# Changing a nanobody against a DNA alkylation repair enzyme

The target is a DNA alkylation repair enzyme from Aerococcus viridans.

Target sequence: MDALVKTIGYLVHKNPGLKSEMVAWSLSDNIWLKRTSMIHQLGMKGQTDTILLAETCENCLHTDEFFINKGMGWILRDYAKTNQTWVENFLKNHESDLSNLTWREATKYFYLEKNQI

Starting nanobody, numbered sequentially like the target: QVQLQESGGGLVQAGGSLRLSCAVSGSTISTNFMDWYRQAPGKQRELVASLAPRLLAFYADSVKGRFTITRDNAKNTVYLQMNSLKPEDTAVYYCHAIRYSRDDPDDEYQYWGQGTQVTVSS

Folding the sequences together gives this model.
């Protein structure tokens, strides 16, 4: 499934009209579609569409589903490598709605020294 | 050796306040996630509040707006301020420290305190 995620991310980046499909996937009853709607931007760094990221994550709140909450934590942790302040603001703005799993995974490496190799 | 010692528990009437303390020795708290968990009789231990190495905090839904987790780095101590207490907050409260490492699994650890009893009477 993760190999398909990179392909989907490339296609959405090259075809912005597909962003509306990612929003629709984030509202789906399908766990995999919801997860992919968030994580298709893995590795996009400065090319991340933060409006799309926020919207897809917001549509995936309010669930006990492990794979959704873990996926949200993953994309937020990944994007924090590029813009930690944005992720911090997102987490604070949604503190009442986030799962502990998402919060802990997103923040796992916050504030660690850059060269803790 | 890292040691966590809770204090500040006790008996309080509903609507009252308590402040729990967790004094840490053997490690600086600035590099740890510091958590409070609680366990009521017959229930599973549950996360109450978590404080990332800096200022970002997370709270369980049942305590949001009533409980506040803070740290005092000079005293190497973490606090849980509990306001508007309810009988359902009655539990043993545990301090928990965890340190993650991106690069060295031997630099990761976690430790638990022995717990402090909080009893809220109606």
């Amino acid at each position: 499934m993760d190999a398909l995620v990179k392909t989907i991310g490339y296609l959405v980046h090259k075809n912005p009209g597909l962003k509306s499909e990612m929003v629709a996937w984030s509202l789906s009853d399908n766990i995999w579609l919801k997860r992919t709607s968030m994580i298709h931007q893995l590795g996009m760094k400065g090319q991340t569409d933060t409006i799309l990221l926020a919207e897809t994550c917001e549509n995936c709140l309010h669930t006990d589903e492990f794979f959704i909450n873990k996926g949200m934590g993953w994309i937020l942790r990944d994007y924090a490598k590029t813009n930690q302040t944005w992720v911090e603001n997102f987490l604070k703005n949604h503190e009442s709605d986030l799962s502990n799993l998402t919060w802990r995974e997103a923040t796992k490496y916050f504030y660690l020294e850059k060269n803790q190799i | 050796q890292v040691q966590l010692q809770e204090s500040g528990g006790g008996l309080v009437q509903a609507g009252g306040s308590l402040r729990l303390s967790c004094a840490v020795s053997g490690s600086t708290i600035s590099t740890n996630f510091m958590d409070w968990y609680r366990q009521a009789p017959g229930k599973q231990r549950e996360l109450v509040a978590s404080l990332a190495p800096r200022l970002l905090a997370f709270y369980a839904d049942s305590v949001k707006g009533r409980f506040t987790i803070t740290r005092d780095n000079a005293k190497n101590t973490v606090y849980l301020q509990m306001n508007s207490l309810k009988p359902e907050d009655t539990a043993v409260y545990y301090c928990h420290a965890i340190r993650y490492s991106r690069d060295d699994p031997d630099d990761e650890y976690q430790y638990w305190g022995q717990g402090t009893q909080v009893t809220v009477s109606s």

Every structure and outcome here comes from prediction, and none from measurement.

## Design 1: F33Q and D103F

With F33Q in the binder's CDR1 and D103F in its CDR3, the predicted complex seems more loosely bound. One change removes an aromatic ring, and the other puts one in place of a charge. Neither this design nor the start has a reliable pose, so contacts cannot explain the result.

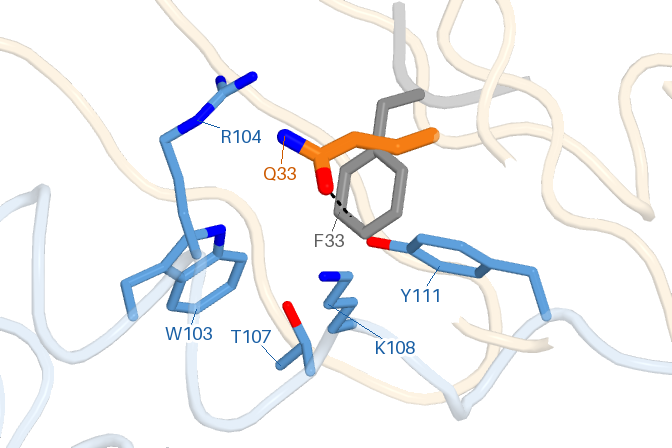
F33Q is shown with target W103, R104, T107 and K108, with the old side chain gray, the new one orange and target residues blue. These views use one predicted model apiece and draw its polar contacts as dashes; only those that persist from model to model count as bonds in the text.

## Design 2: A57V, F58M and Y100F

With A57V and F58M in CDR2 and Y100F in CDR3, the binder is expected to bind less avidly. All three new side chains are hydrophobic, but no dependable pose emerges, and the start is kept.

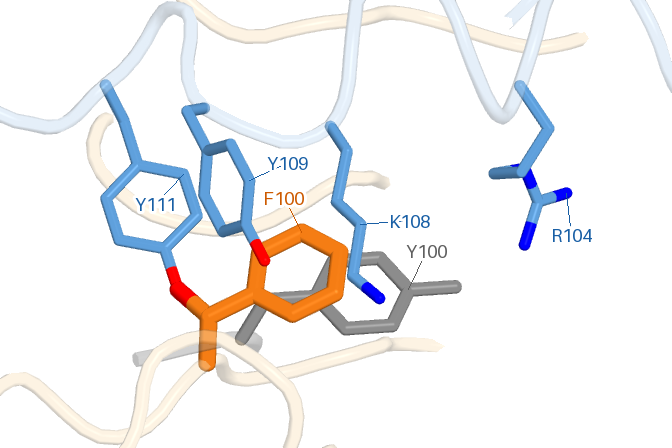
Y100F is shown with target R104, K108, Y109 and Y111.

## Design 3: P53N, L56D, Y100N and R102Y

The binder is modified through P53N and L56D in CDR2 and Y100N and R102Y in CDR3, and its predicted affinity falls. CDR2 becomes more polar, but its placement is too uncertain to suggest a cause. The changes are dropped.

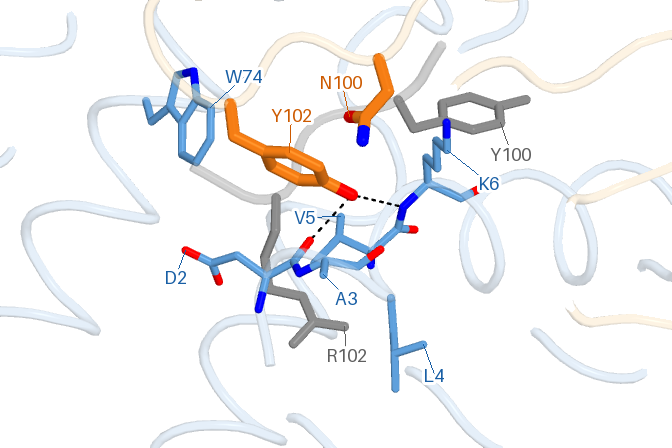
R102Y and Y100N are shown with target D2 through K6 and W74, with the old binder overlaid on the new pose.

## Design 4: L56Q, Y100F and R102T

With L56Q in CDR2 and Y100F and R102T in CDR3, the modelled complex seems looser than the start. The binder gives up a leucine and a positive charge without finding a clear site, so the start stands.

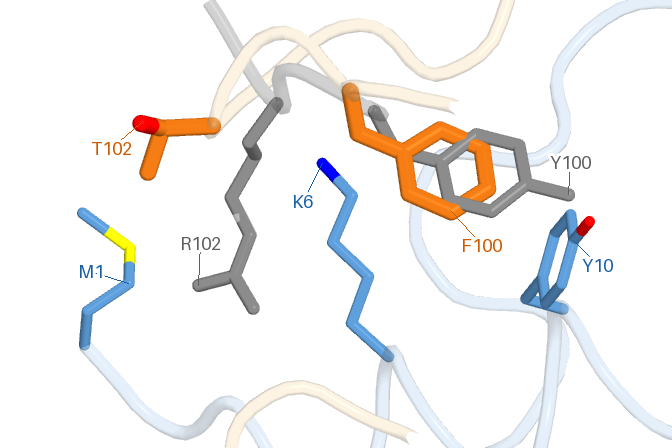
Y100F and R102T are shown with target M1, K6 and Y10, with the old binder overlaid on the new pose.

## Design 5: D35E, P53M and D103F

With D35E, P53M and D103F, one in each CDR, the prediction is that the binder may well bind less avidly. D103F has now appeared in two rejected designs, but never alone or in a trustworthy pose, so its own effect is unknown.

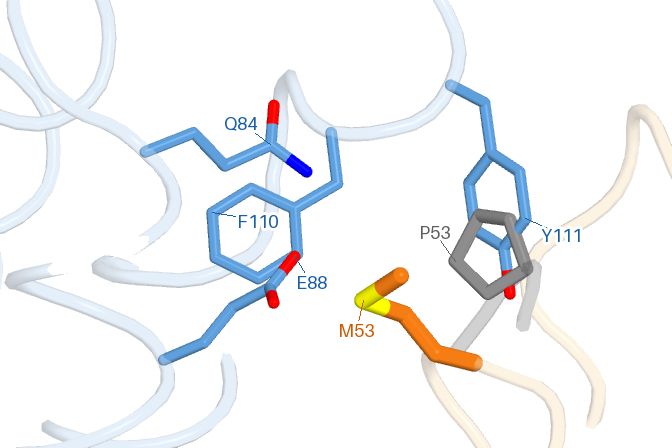
P53M is shown with target Q84, E88, F110 and Y111, with the old binder overlaid on the new pose.

## Design 6: F33M, S50I, Y100K and D103E

Through F33M, S50I, Y100K and D103E, all three CDRs are modified, and computed affinity falls. The binding geometry is again too doubtful to interpret. The start remains the best design so far.

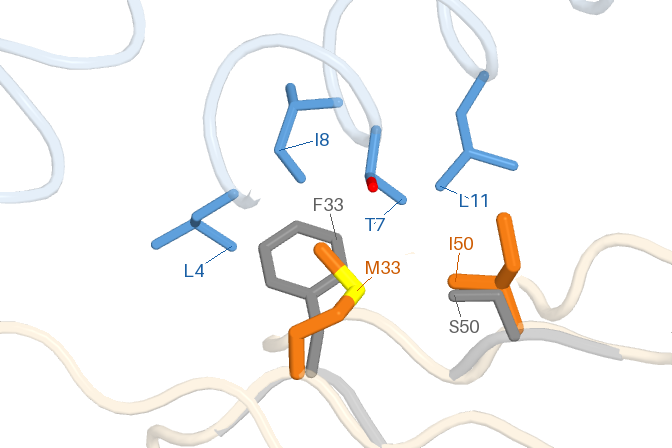
F33M and S50I are shown with target L4, T7, I8 and L11, with the old binder overlaid on the new pose.

## Design 7: R54G and F58R

With R54G and F58R in CDR2, the predicted complex seems far more tightly bound. A credible pose now appears. Binder R58 donates hydrogen bonds to the backbone of target loop residues L98 and S99, which a phenylalanine side chain cannot do, and lies against target L98 and W103.

Binder G54 only grazes target Y111, although removing a long, charged side chain may help CDR2 settle. Neither change can be credited alone, and both are carried forward.

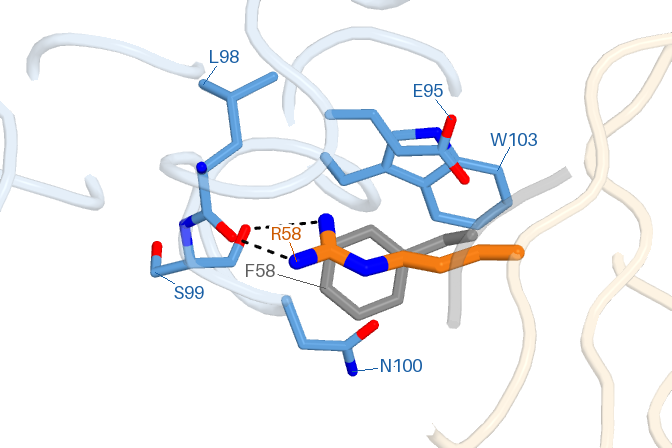
F58R is shown with target E95, L98, S99, N100 and W103.

## Design 8: G54S and R102V

With G54S in CDR2 and R102V in CDR3, the binder is predicted to bind less avidly than design 7. Binder S54 gains packing against target F110, and binder K64 forms a salt bridge with target E95. V102, like the arginine it replaces, only skims the target.

However, binder A52 loses its packing against target T107, as does binder L56 against target L91 and K92. These losses may outweigh the gains, and the changes are discarded.

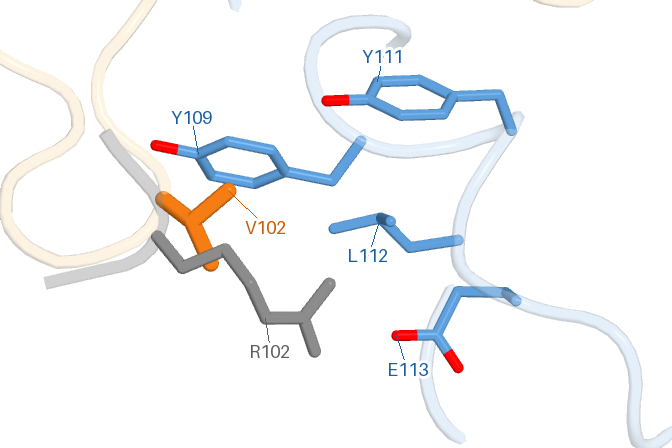
R102V is shown with target Y109, Y111, L112 and E113.

## Design 9: G54E and I98E

The binder is modified through G54E in CDR2 and I98E in CDR3, and its predicted affinity falls sharply. Previously, binder G54 and I98 lightly touched target Y111 and R104, respectively; now there is no reliable pose. A glutamate near an arginine might suggest a salt bridge, but partly burying new charges may cost more than it returns. Design 7 is kept.

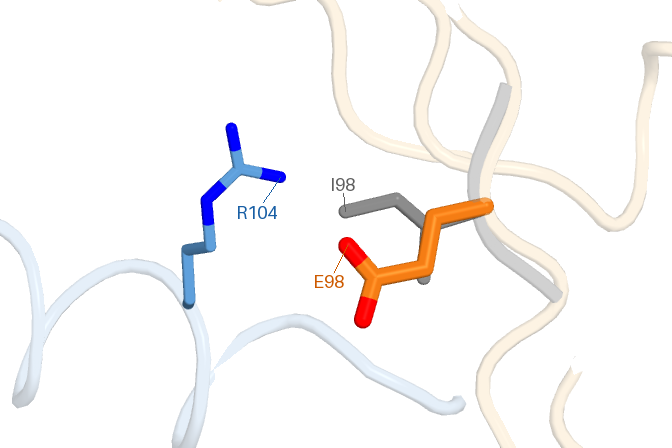
I98E is shown with target R104, with the variant overlaid on the earlier design's pose.

## Design 10: S50N, L51M and L56I

With S50N, L51M and L56I in CDR2, the modelled complex seems much more loosely bound. Binder N50 still rests on target W103 but lacks serine's hydrogen bond to target R104, and M51 loses leucine's faint contact with W103. Binder I56 exchanges target K92 for W103 while keeping E88, L91 and F110.

New packing between binder Y100 and target R104 apparently does not compensate. Even conservative changes may disturb a closely fitted surface, and none is retained.

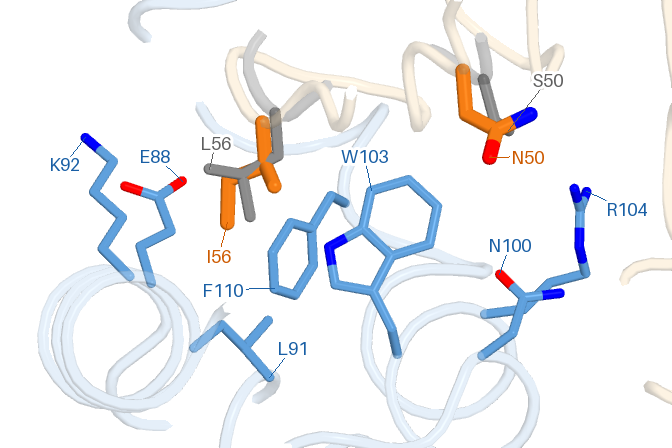
L56I and S50N are shown with target E88, L91, K92, W103, R104 and F110.

## Design 11: F33L, L55G and P105I

With F33L, L55G and P105I, one in each CDR, the binder is expected to bind more avidly. Binder F33 lay against target W103, R104, T107 and K108, whereas the smaller L33 keeps only R104. Binder I105 retains a backbone hydrogen bond to target K108 but loses proline's packing against R77 and Y109. Binder position 55 has no lasting contact either way.

Elsewhere, binder S50 gains a hydrogen bond to target W103, while target E95 gains packing from binder R58 and a backbone hydrogen bond from binder Y59. Binder R58, S101 and D106 lose polar links to target S99, Y109 and K70, respectively. A reseated CDR2 may explain the net benefit. All three changes are carried forward.

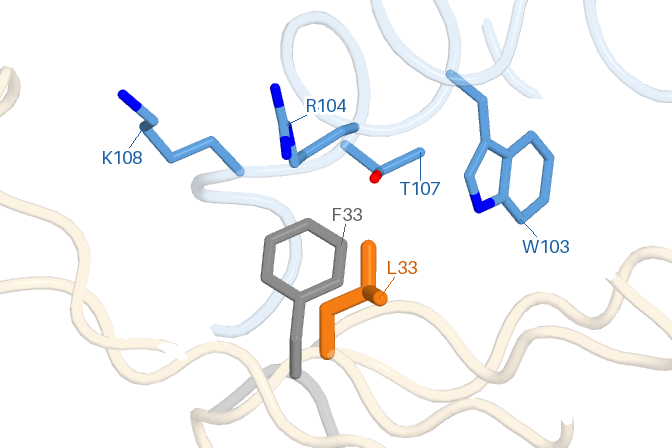
F33L is shown with target W103, R104, T107 and K108.

## Design 12: T28S and I29V

CDR1 is modified through T28S and I29V, and predicted affinity holds about steady. Each side chain loses one carbon, and neither position consistently contacts the target before or after, which fits the outcome. Design 11 remains the best design so far.

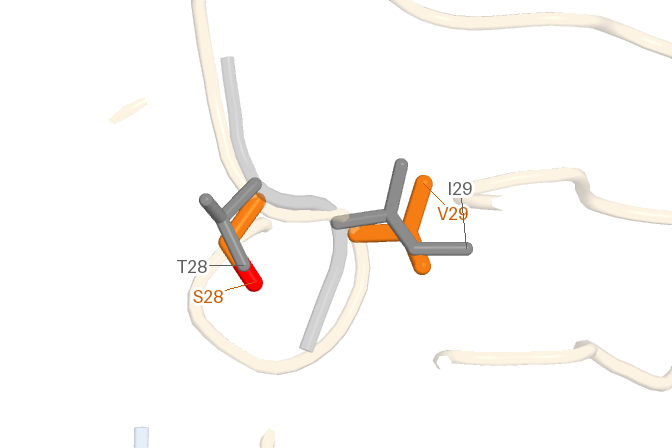
T28S and I29V are shown with no target residue near enough to draw.

## Design 13: T31I and L56A

With T31I in CDR1 and L56A in CDR2, the computed complex seems far looser. Binder T31 had rested on target Y111, and binder L56 on target E88, L91, K92 and W103; now the pose is uncertain. Alanine is probably too short to cover that helical patch, although the bulkier I31 may also contribute. Both changes are dropped.

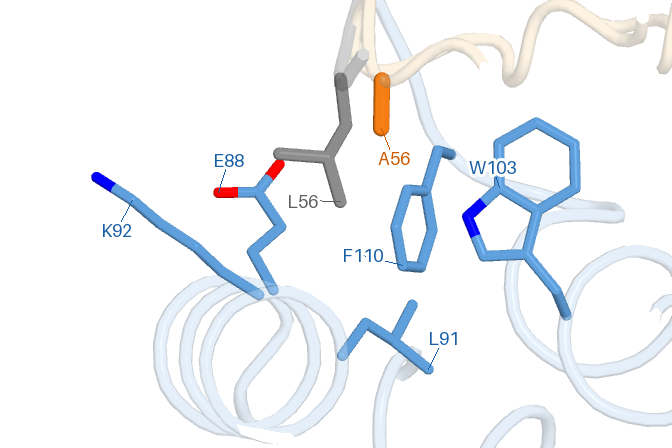
L56A is shown with target E88, L91, K92, W103 and F110.

## Design 14: T28S, A57T, R102E and D103L

With T28S, A57T, R102E and D103L, the model suggests that the binder may well bind more avidly than design 11. In CDR2, A57 only brushed target E95 and W103, whereas T57 makes a backbone hydrogen bond to target K92, perhaps by shifting the main chain. The other changed positions, in CDR1 and CDR3, have no stable contacts before or after, but could act indirectly.

Binder I105 also gains packing against target R77, while binder E108 loses its salt bridge with target K108. All four changes are carried forward.

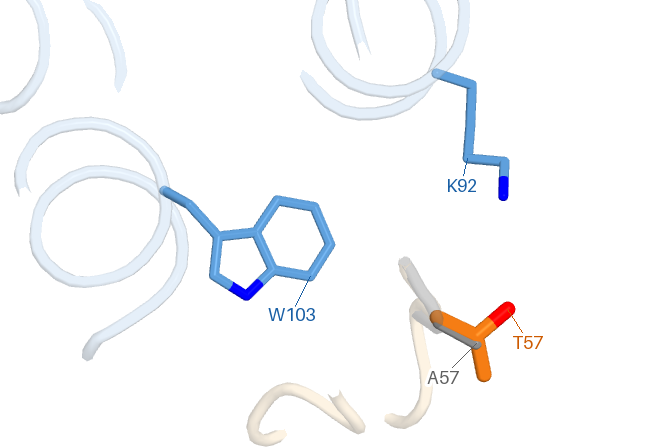
A57T is shown with target K92 and W103.

## Design 15: L33I, R58K, S101D and Q110H

The binder is modified through L33I, R58K, S101D and Q110H, and its predicted affinity falls steeply. In CDR2, K58 keeps the charge and the hydrogen bond to target N100, but loses arginine's bonds to the backbone of target E95 and L98 and its packing against L98. Binder S50 also loses its hydrogen bond to target W103.

Binder I33 adds packing against target W103, and binder I105 against target K108, while CDR3 positions 101 and 110 make little or no contact. Arginine's broad guanidinium group therefore seems to matter beyond its charge, though R58K is not tested alone. Design 14 stands.

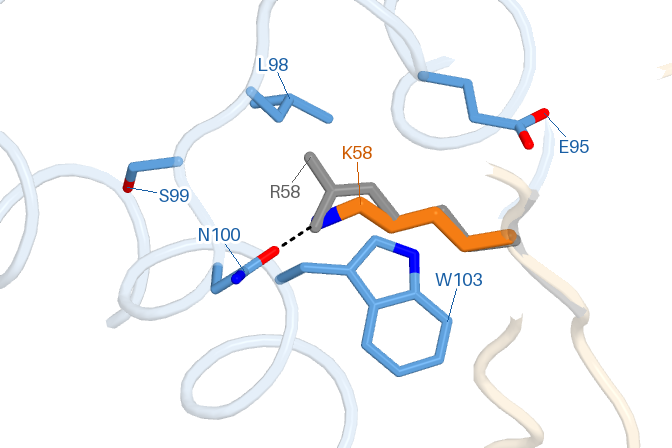
R58K is shown with target E95, L98, S99, N100 and W103.

## Design 16: S30R and Y109E

With S30R in CDR1 and Y109E in CDR3, the predicted complex seems more loosely bound. Binder position 30 trades a glancing contact with target Y111 for one with N115, and binder position 109 still has no steady partner. The salt bridge between binder E108 and target K108 returns, so the contacts do not explain the decline. Neither change is kept.

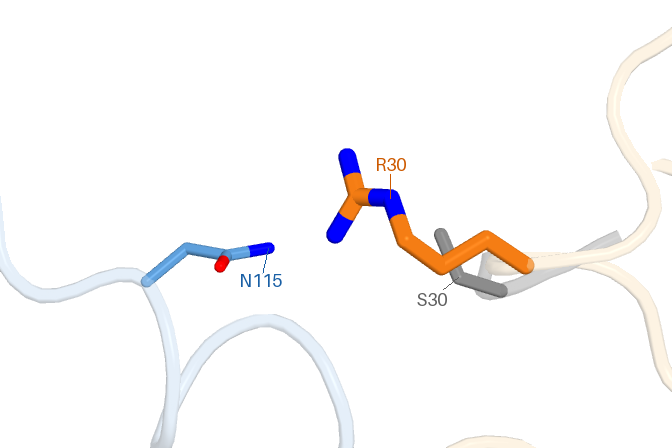
S30R is shown with target N115.

## What the target wants from a binder

Design 14 is the best overall, with far better predicted binding than the start and a moderately confident interface. It carries T28S, F33L, R54G, L55G, A57T, F58R, R102E, D103L and P105I.

Final sequence: QVQLQESGGGLVQAGGSLRLSCAVSGSSISTNLMDWYRQAPGKQRELVASLAPGGLTRYADSVKGRFTITRDNAKNTVYLQMNSLKPEDTAVYYCHAIRYSELDIDDEYQYWGQGTQVTVSS

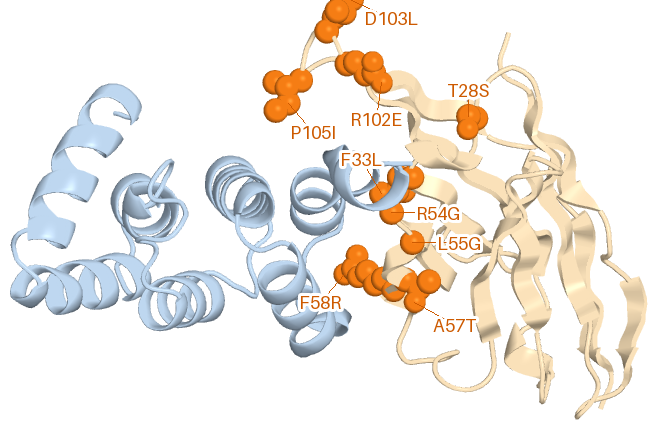
The whole final complex is shown with the target pale blue, the binder pale orange and side chains that differ from the start as orange spheres.

The predictions favor an interface built around CDR2. They prefer arginine at binder position 58 to bond with the backbone of target E95 and L98, leucine at 56 to cover target E88, L91, K92 and W103, and a small hydroxyl side chain at 50 beside W103. Glycines at binder positions 54 and 55 and threonine at 57 accompany the gains. Target E95 is also held by the backbone of binder Y59 and a salt bridge from framework K64.

Packing surrounds this center: binder T31 and P53 meet target Y111, binder L33 and I98 meet target R104, binder Y100 meets target K108, and binder I105 meets target R77 and Y109.

In the binder, the predictions disfavor designs with lysine at 58, alanine or isoleucine at 56, asparagine at 50, serine or glutamate at 54, or glutamate at 98. Because the changes come in groups, each preference is an inference. Together they favor preserving the fit of CDR2 over adding contacts elsewhere.